The binder covers a mixed surface on an N-acetyltransferase from a Bacteroidota bacterium, where exposed aromatic, aliphatic and proline side chains lie beside a polar patch rich in arginine.

Target sequence: MKRQTLNLSRLADQSNTFKLPKGWKIIQPKSSEEWELYYGLRYEILRKPWNQDKKTTKDEWENKSVHFLLLNEANEAVATGRLQLNTPTLGQIRSMAVHHDHQGKGIGSFMINTLEKEALQRGMKTLELDAREPALPFYLKNNYSVVADSYLLFGIIKHFKMKKDF

Starting design, an 82-residue minibinder: SIARALRRAERLARRRGNPVARLLARMIRDYYERHGARSAETRERARLAIRWLRNALEAGASAWALALGQDDPELDRLMRRQ

Folding the sequences together gives this model.
Amino acid sequence: MKRQTLNLSRLADQSNTFKLPKGWKIIQPKSSEEWELYYGLRYEILRKPWNQDKKTTKDEWENKSVHFLLLNEANEAVATGRLQLNTPTLGQIRSMAVHHDHQGKGIGSFMINTLEKEALQRGMKTLELDAREPALPFYLKNNYSVVADSYLLFGIIKHFKMKKDF
Amino acid sequence: SIARALRRAERLARRRGNPVARLLARMIRDYYERHGARSAETRERARLAIRWLRNALEAGASAWALALGQDDPELDRLMRRQ
């Protein structure tokens, strides 16, 4: 039984060649304005399309996570990523969001690399995540491997547990 | 009907140029064709998945938003309440 696989190379982008444009910056949010931008983008990308309340954007792991926000030269939110600190040696990538206008430009891989650098600096041995099936090519290109099935959204949409050992 | 709703979601995904939405619609179609009319449960799963995909596309969801639903167990619970 064969299904046509869409070419997701646009999502994977040319990750190894992306350079942060002049005036852009990667930060950990500190000010209330920076946190508003961070959670605002996370909401816009990960919750609003499904008519979910803004409050569903956060969970109980927010204060046990490291958060990264990519800003352009006009201080507009471009991307988010979260490194959840599951154990001293195991981190989890969560809440990846890229603004609609910035897809296909290597930003997703830049964000993954940012989270990986933070995990390595903290002495973590492994990063894990749950990948929806269409995102597999992106994470495979970033050297993650499938280690197990994960949940089925609505009983239909496959997700896979993936990891990268350092 | 579910089949009509699915065709509409597929057309919308094409019009938006959203390759992840097209793949997700195909996954839902494969499920429906394999299981779809046999029980109320499989029809309801397909209905929920179609509603999820159409709502996202109508709200302008990007391919990234659809591909990177990493908080989805909570999303699944919230969608069932609506």

All structures here are modeled, so read every effect on binding as a prediction rather than a measurement.

## Round 1

Q: What do Ser62→Asn and Leu66→Val do to binding?

A: They weaken predicted binding, so the starting sequence remains the working design. Asn62 still hydrogen-bonds to target Gln103. Val66 keeps the backbone bond to target Arg132 but no longer reaches Trp50, which may contribute.

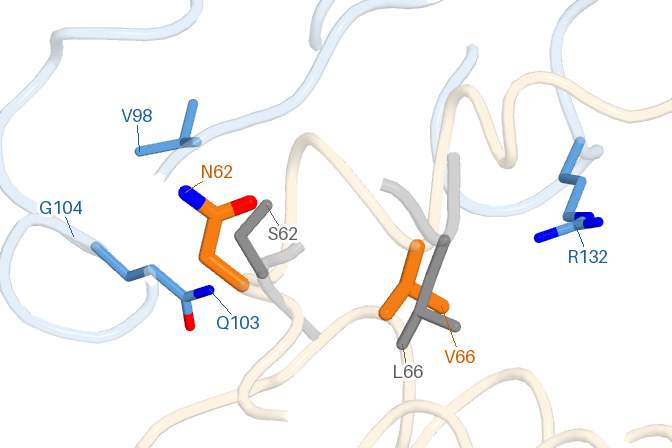
Ser62→Asn and Leu66→Val near target Gln103 and Arg132 (blue), with the old binder overlaid on the new pose, old side chains gray and new ones orange. Throughout, dashed lines are the polar contacts of just the one model drawn; the text counts only contacts that most of the models share.

## Round 2

Q: What's the binding verdict on Arg45→Phe with Ala49→Leu?

A: Unfavorable: much weaker predicted binding, and both are dropped. The original residues rest against target Phe154, with Arg45 also meeting Ile156. Added bulk may crowd that loop, but the mutant cannot be placed reliably enough to tell.

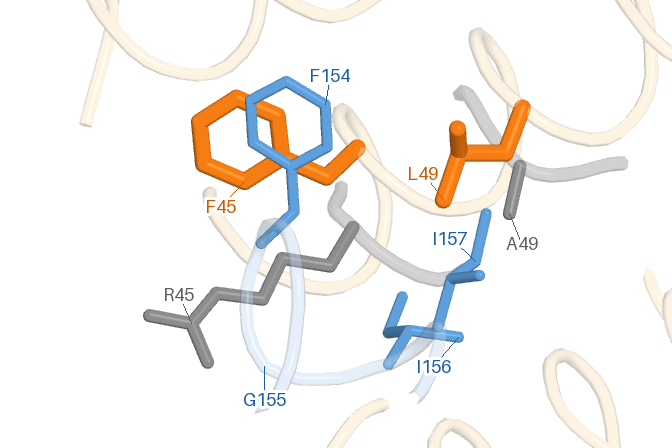
Arg45→Phe and Ala49→Leu beside target Phe154 through Ile157.

## Round 3

Q: How does binding shift, if at all, with Leu24→Ile and Trp52→Tyr?

A: It doesn't shift appreciably in the prediction, and neither is kept. Ile24 holds target Ile157 but loses Pro134. Tyr52 retains the tryptophan's hydrophobic partners and hydrogen-bonds to target Arg132, suggesting that another aromatic ring can serve here.

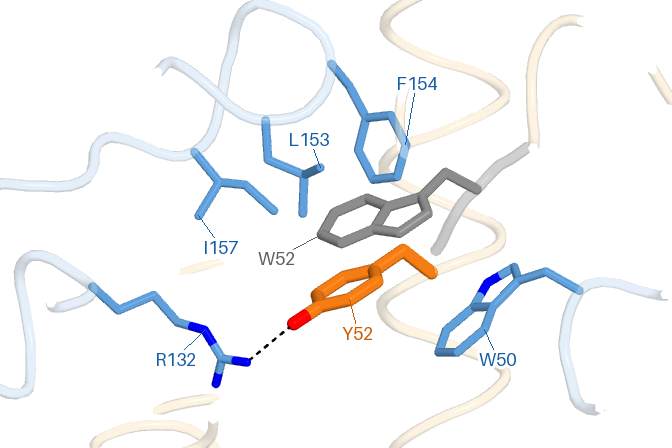
Trp52→Tyr among target Trp50, Arg132, Leu153, Phe154 and Ile157.

## Round 4

Q: What does Asp72→Tyr do to binding?

A: Nothing notable; predicted binding holds steady, and Asp72 stays. Tyrosine gives up a salt bridge to target Arg132 and a hydrogen bond to His159. Lying against target Tyr151 and His159 may compensate.

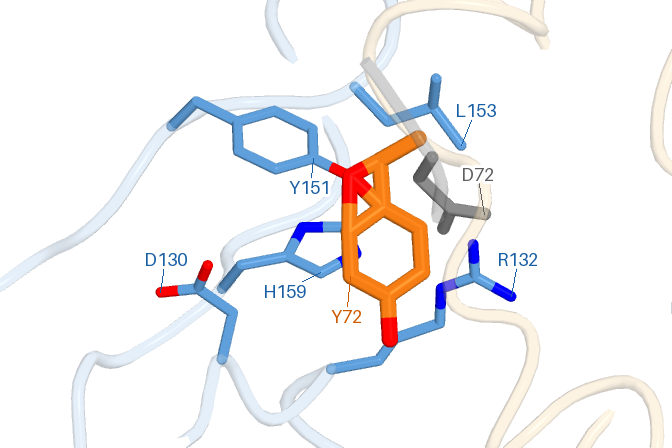
Asp72→Tyr near target Arg132, Tyr151 and His159.

## Round 5

Q: What's the verdict on Arg34→Met?

A: Indifferent: no real change in computed binding, so it is set aside. Neither side chain makes lasting contact with the target.

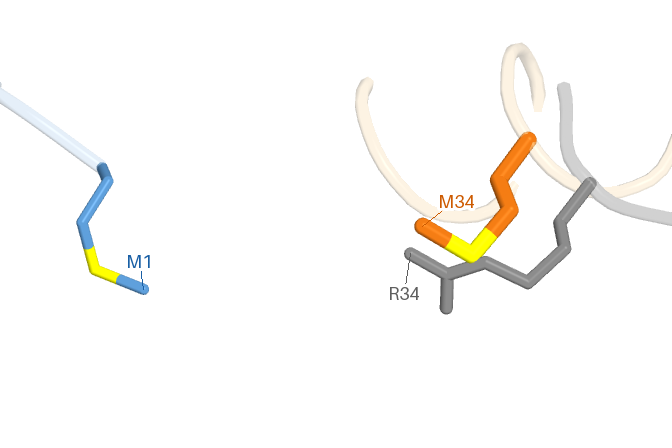
Arg34→Met with target Met1.

## Round 6

Q: Can you tell me whether binding shifts with Leu78→Ala?

A: Predicted binding stays about level, and Leu78 remains. Leucine lies against target Gln52 and Thr56, whereas alanine only grazes Gln52, so that packing seems dispensable in this design.

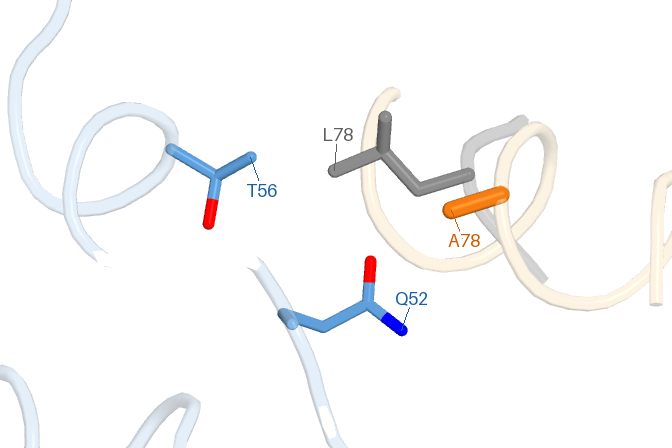
Leu78→Ala beside target Gln52 and Thr56.

## Round 7

Q: What do Tyr31→Leu and Asp72→Ser do to binding?

A: They greatly weaken predicted binding and are discarded. Leu31 still meets target Ile156, while Ser72 loses the aspartate's bonds to target Arg132 and His159. Unlike tyrosine, serine offers little packing in exchange, though either mutation could be responsible.

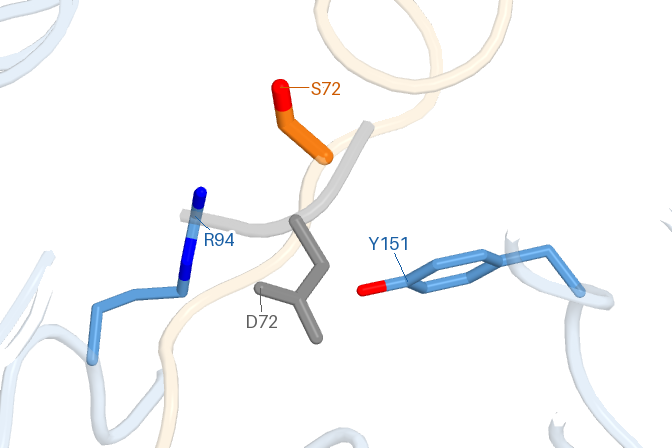
Asp72→Ser near target Arg94 and Tyr151, with the old binder overlaid on the new pose.

## Round 8

Q: What's the binding verdict on Leu68→His?

A: Favorable: stronger predicted binding, and His68 enters the working design. It keeps target Tyr139 and trades Met96 for Ala135. The binder resettles, and its Trp64 now touches target Met96 and hydrogen-bonds to that residue's backbone, so the benefit may be partly indirect.

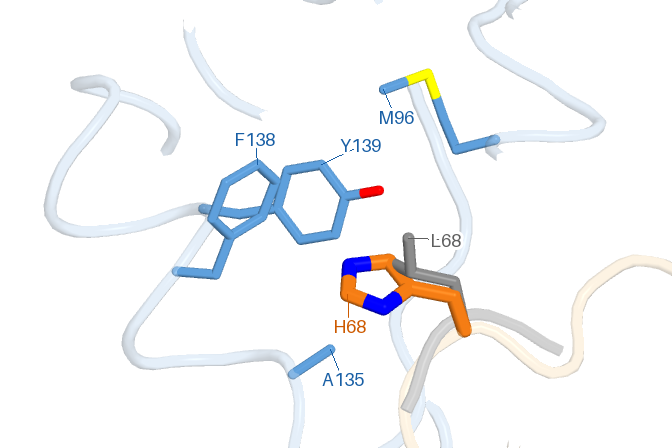
Leu68→His among target Met96, Ala135, Phe138 and Tyr139.

## Round 9

Q: How does binding shift, if at all, with Tyr31→Leu and Leu75→Lys?

A: It shifts downward in the model, and neither is kept. Leu31 again retains target Ile156, but Lys75 loses the leucine's contact with target Tyr151. Lost hydrophobic packing is plausible, though the effects aren't separated.

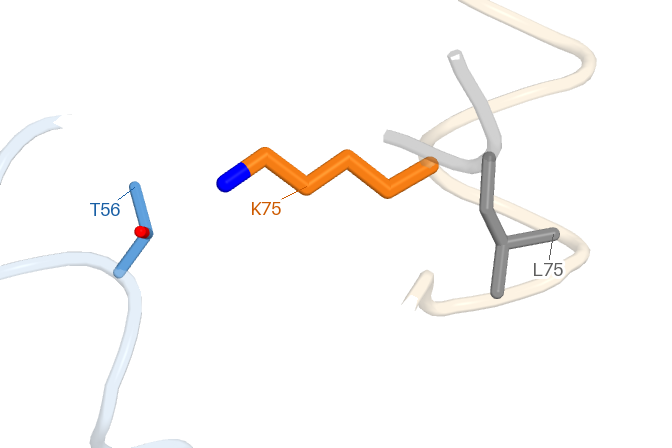
Leu75→Lys near target Thr56, with the old binder overlaid on the new pose.

## Round 10

Q: What do Leu48→Phe and Glu74→Asn do to binding?

A: They weaken computed binding and are dropped. Leu48 sits against target Phe154, which the larger ring only brushes, suggesting a poorer fit. Binder position 74 stays marginal, moving from target Leu153 and Phe154 toward Gln52 and Thr56.

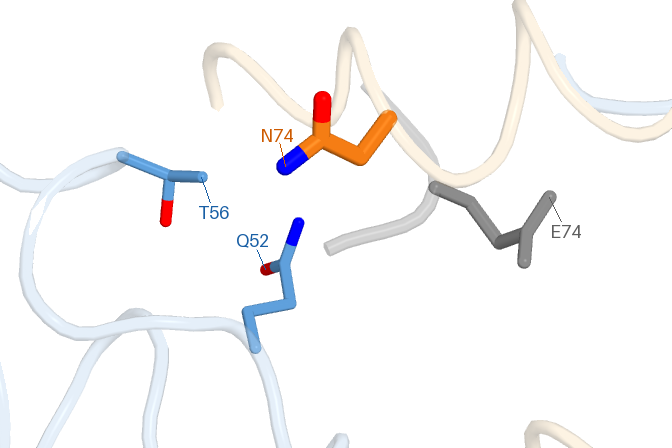
Glu74→Asn near target Gln52 and Thr56, with the old binder overlaid on the new pose.

## Round 11

Q: What's the verdict on Ala56→Val?

A: Unfavorable: weaker predicted binding, so Ala56 stays. Alanine nestles against target Trp50, while valine merely skims Pro49. Binder Leu66 also loses Trp50, so the branched side chain may hold the binder away from that ring.

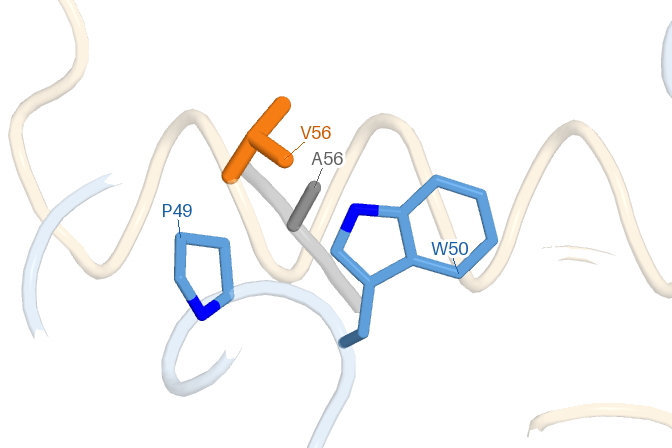
Ala56→Val beside target Pro49 and Trp50.

## Round 12

Q: Does binding shift with Leu24→Tyr and Pro73→Arg?

A: It shifts upward in the prediction, and both join the working design. Tyr24 keeps target Pro134 and Ile157. Where proline touched target Gln52, Arg73 forms a salt bridge with Asp130, hydrogen-bonds to Ser150 and lies along Tyr151. That charge pairing may help, but the binder also moves, and neither mutation is tested alone.

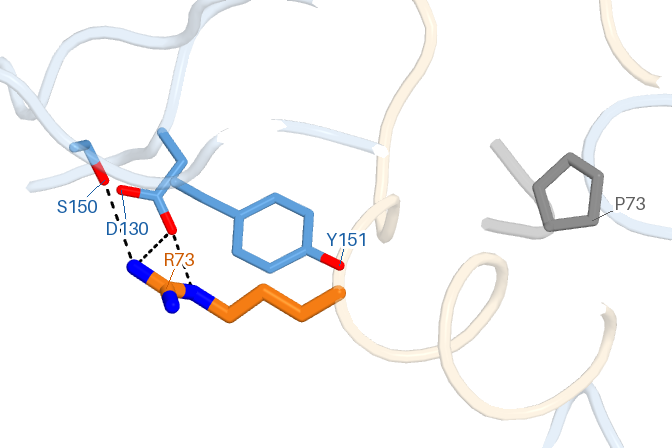
Pro73→Arg near target Asp130, Ser150 and Tyr151, with the old binder overlaid on the new pose.

## Round 13

Q: What do Ala59→Ile and Glu74→Pro do to binding?

A: They sharply weaken predicted binding and are rejected. Ile59 still meets target Pro49. Glu74 by now has a salt bridge to target Arg94, which proline removes. Proline may also disturb the helix, though the isoleucine's share is unknown.

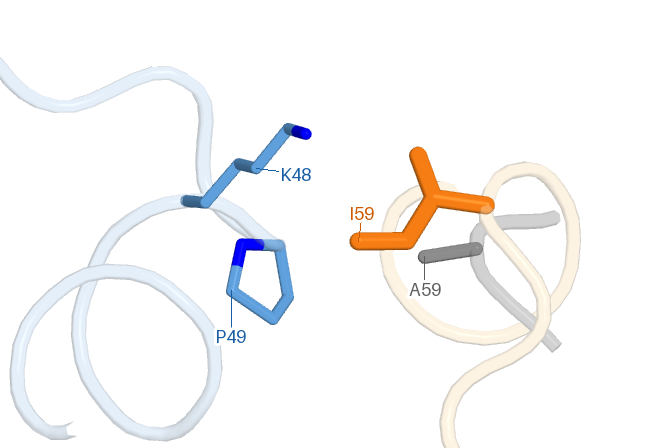
Ala59→Ile beside target Lys48 and Pro49.

## Round 14

Q: What's the binding verdict on Gln70→Gly?

A: Unfavorable: weaker modeled binding, so Gln70 stays. From its loop, glutamine touches target Met96 and hydrogen-bonds to Tyr139 and the Ser95 backbone. Glycine forfeits these contacts and may loosen the loop.

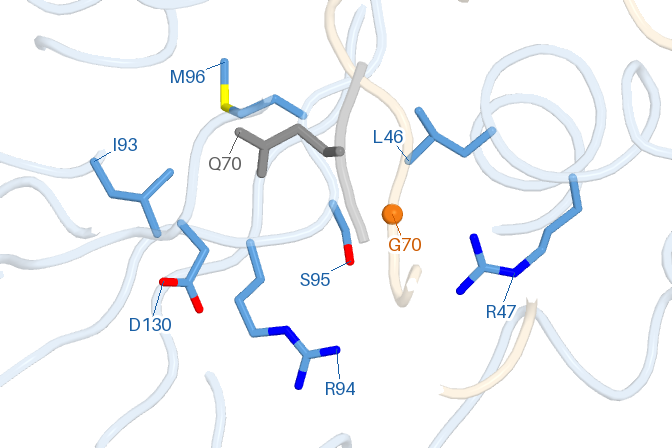
Gln70→Gly near target Arg47, Ser95 and Met96.

## Round 15

Q: How does binding shift, if at all, with Asn55→Leu and Trp64→Thr?

A: Predicted binding shifts upward, and both are carried forward. Leu55 meets target Trp50 as asparagine did, and its nonpolar side chain may suit the ring better. Thr64 gives up target Val98 and Gln103 and scarcely reaches Gly104, while binder Gln70 gains packing with target Leu46 and Ser95. The contacts don't settle which mutation helps.

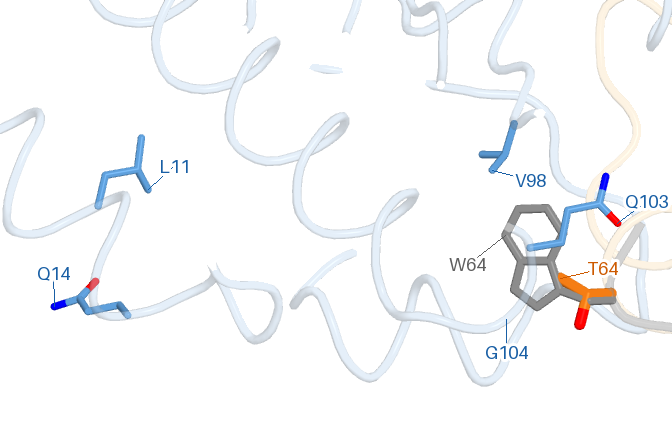
Trp64→Thr near target Val98, Gln103 and Gly104.

## Round 16

Q: What does Tyr31→Val do to binding?

A: It weakens predicted binding, so Tyr31 stays. Valine still touches target Ile156, but binder Arg45 loses target Gly155 and Ile156. The large ring may support neighboring packing, which would also fit both losses involving Leu31.

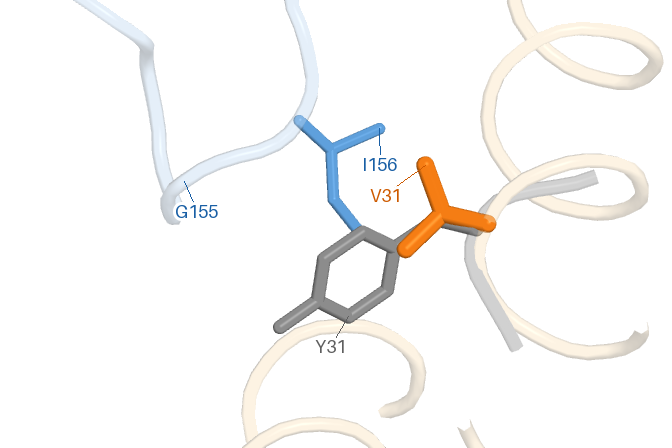
Tyr31→Val beside target Gly155 and Ile156.

## Round 17

Q: What's the verdict on Ala65→Pro with Asp71→Asn?

A: Unfavorable: far weaker computed binding, and neither is adopted. Neutral Asn71 hydrogen-bonds to target Arg94 and Ser95 but lacks the aspartate's salt bridges to Arg82 and Arg94. Pro65 makes fuller contact with target Gln103 yet may strain its helix, so lost charge is only one possible cause.

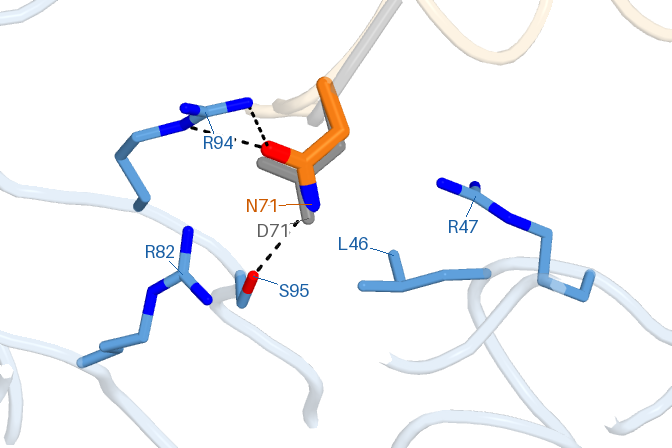
Asp71→Asn among target Arg82, Arg94 and Ser95.

## Round 18

Q: Can you tell me whether binding shifts with Leu78→Lys?

A: It shifts steeply downward in the prediction, so Leu78 stays. Leucine contacts target Arg47, Gln52 and Thr56; lysine keeps only Gln52, and binder Asp71 loses its hydrogen bonds to target Ser95. Since alanine is tolerated in the starting design, positive charge near target Arg47 may matter more than lost packing.

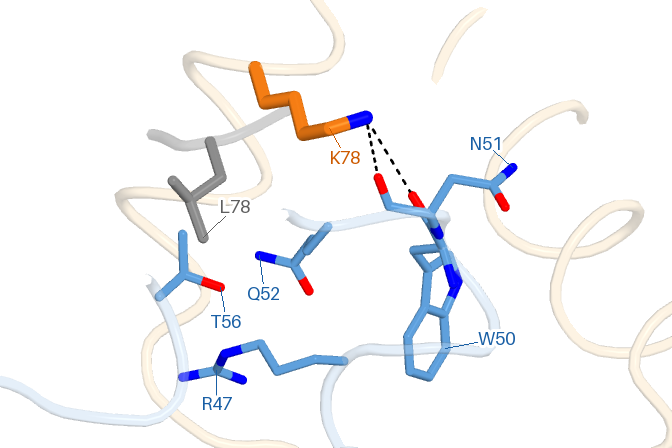
Leu78→Lys near target Arg47, Gln52 and Thr56.

## The resulting design

The best design carries Leu24→Tyr, Asn55→Leu, Trp64→Thr, Leu68→His and Pro73→Arg. Its interface is modeled with confidence, and its predicted binding is far stronger than at the start.

Final sequence: SIARALRRAERLARRRGNPVARLYARMIRDYYERHGARSAETRERARLAIRWLRLALEAGASATALAHGQDDRELDRLMRRQ

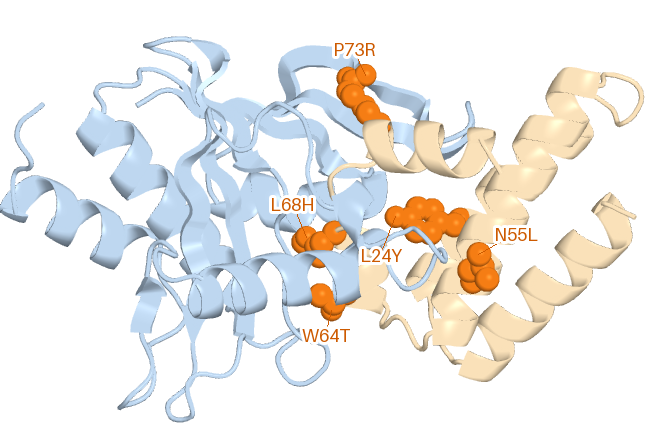
The final complex, with the target pale blue, the binder pale orange and the mutated side chains as orange spheres.

## What this target wants

The predictions favor close-fitting hydrophobic cover for target Trp50 and the stretch from Leu153 to Ile157. An aromatic residue at binder position 52 spans both. Binder Leu55 and the small Ala56 meet Trp50, while binder Arg45, Leu48 and Ala49 meet Phe154, and Tyr31 meets Ile156. Nearby, binder Tyr24 covers target Pro134 and Ile157, and binder His68 rests against target Ala135 and Phe138.

On the polar patch, they favor complementary charges and hydrogen bonds. Binder Asp71 pairs with target Arg82 and Arg94, binder Glu74 with Arg94, and binder Arg73 with Asp130, while binder Gln70 bonds to the target's Ser95 backbone. Binder Asp72 pairs with target Arg132, although tyrosine does about as well in the starting design.

The predictions argue against valine at binder positions 31 and 56, glycine at 70 and lysine at 78. With less certainty, because the mutations come in pairs, they also discourage bulkier hydrophobic residues facing target Phe154, proline at binder positions 65 and 74, and small neutral replacements for binder Asp71 and Asp72.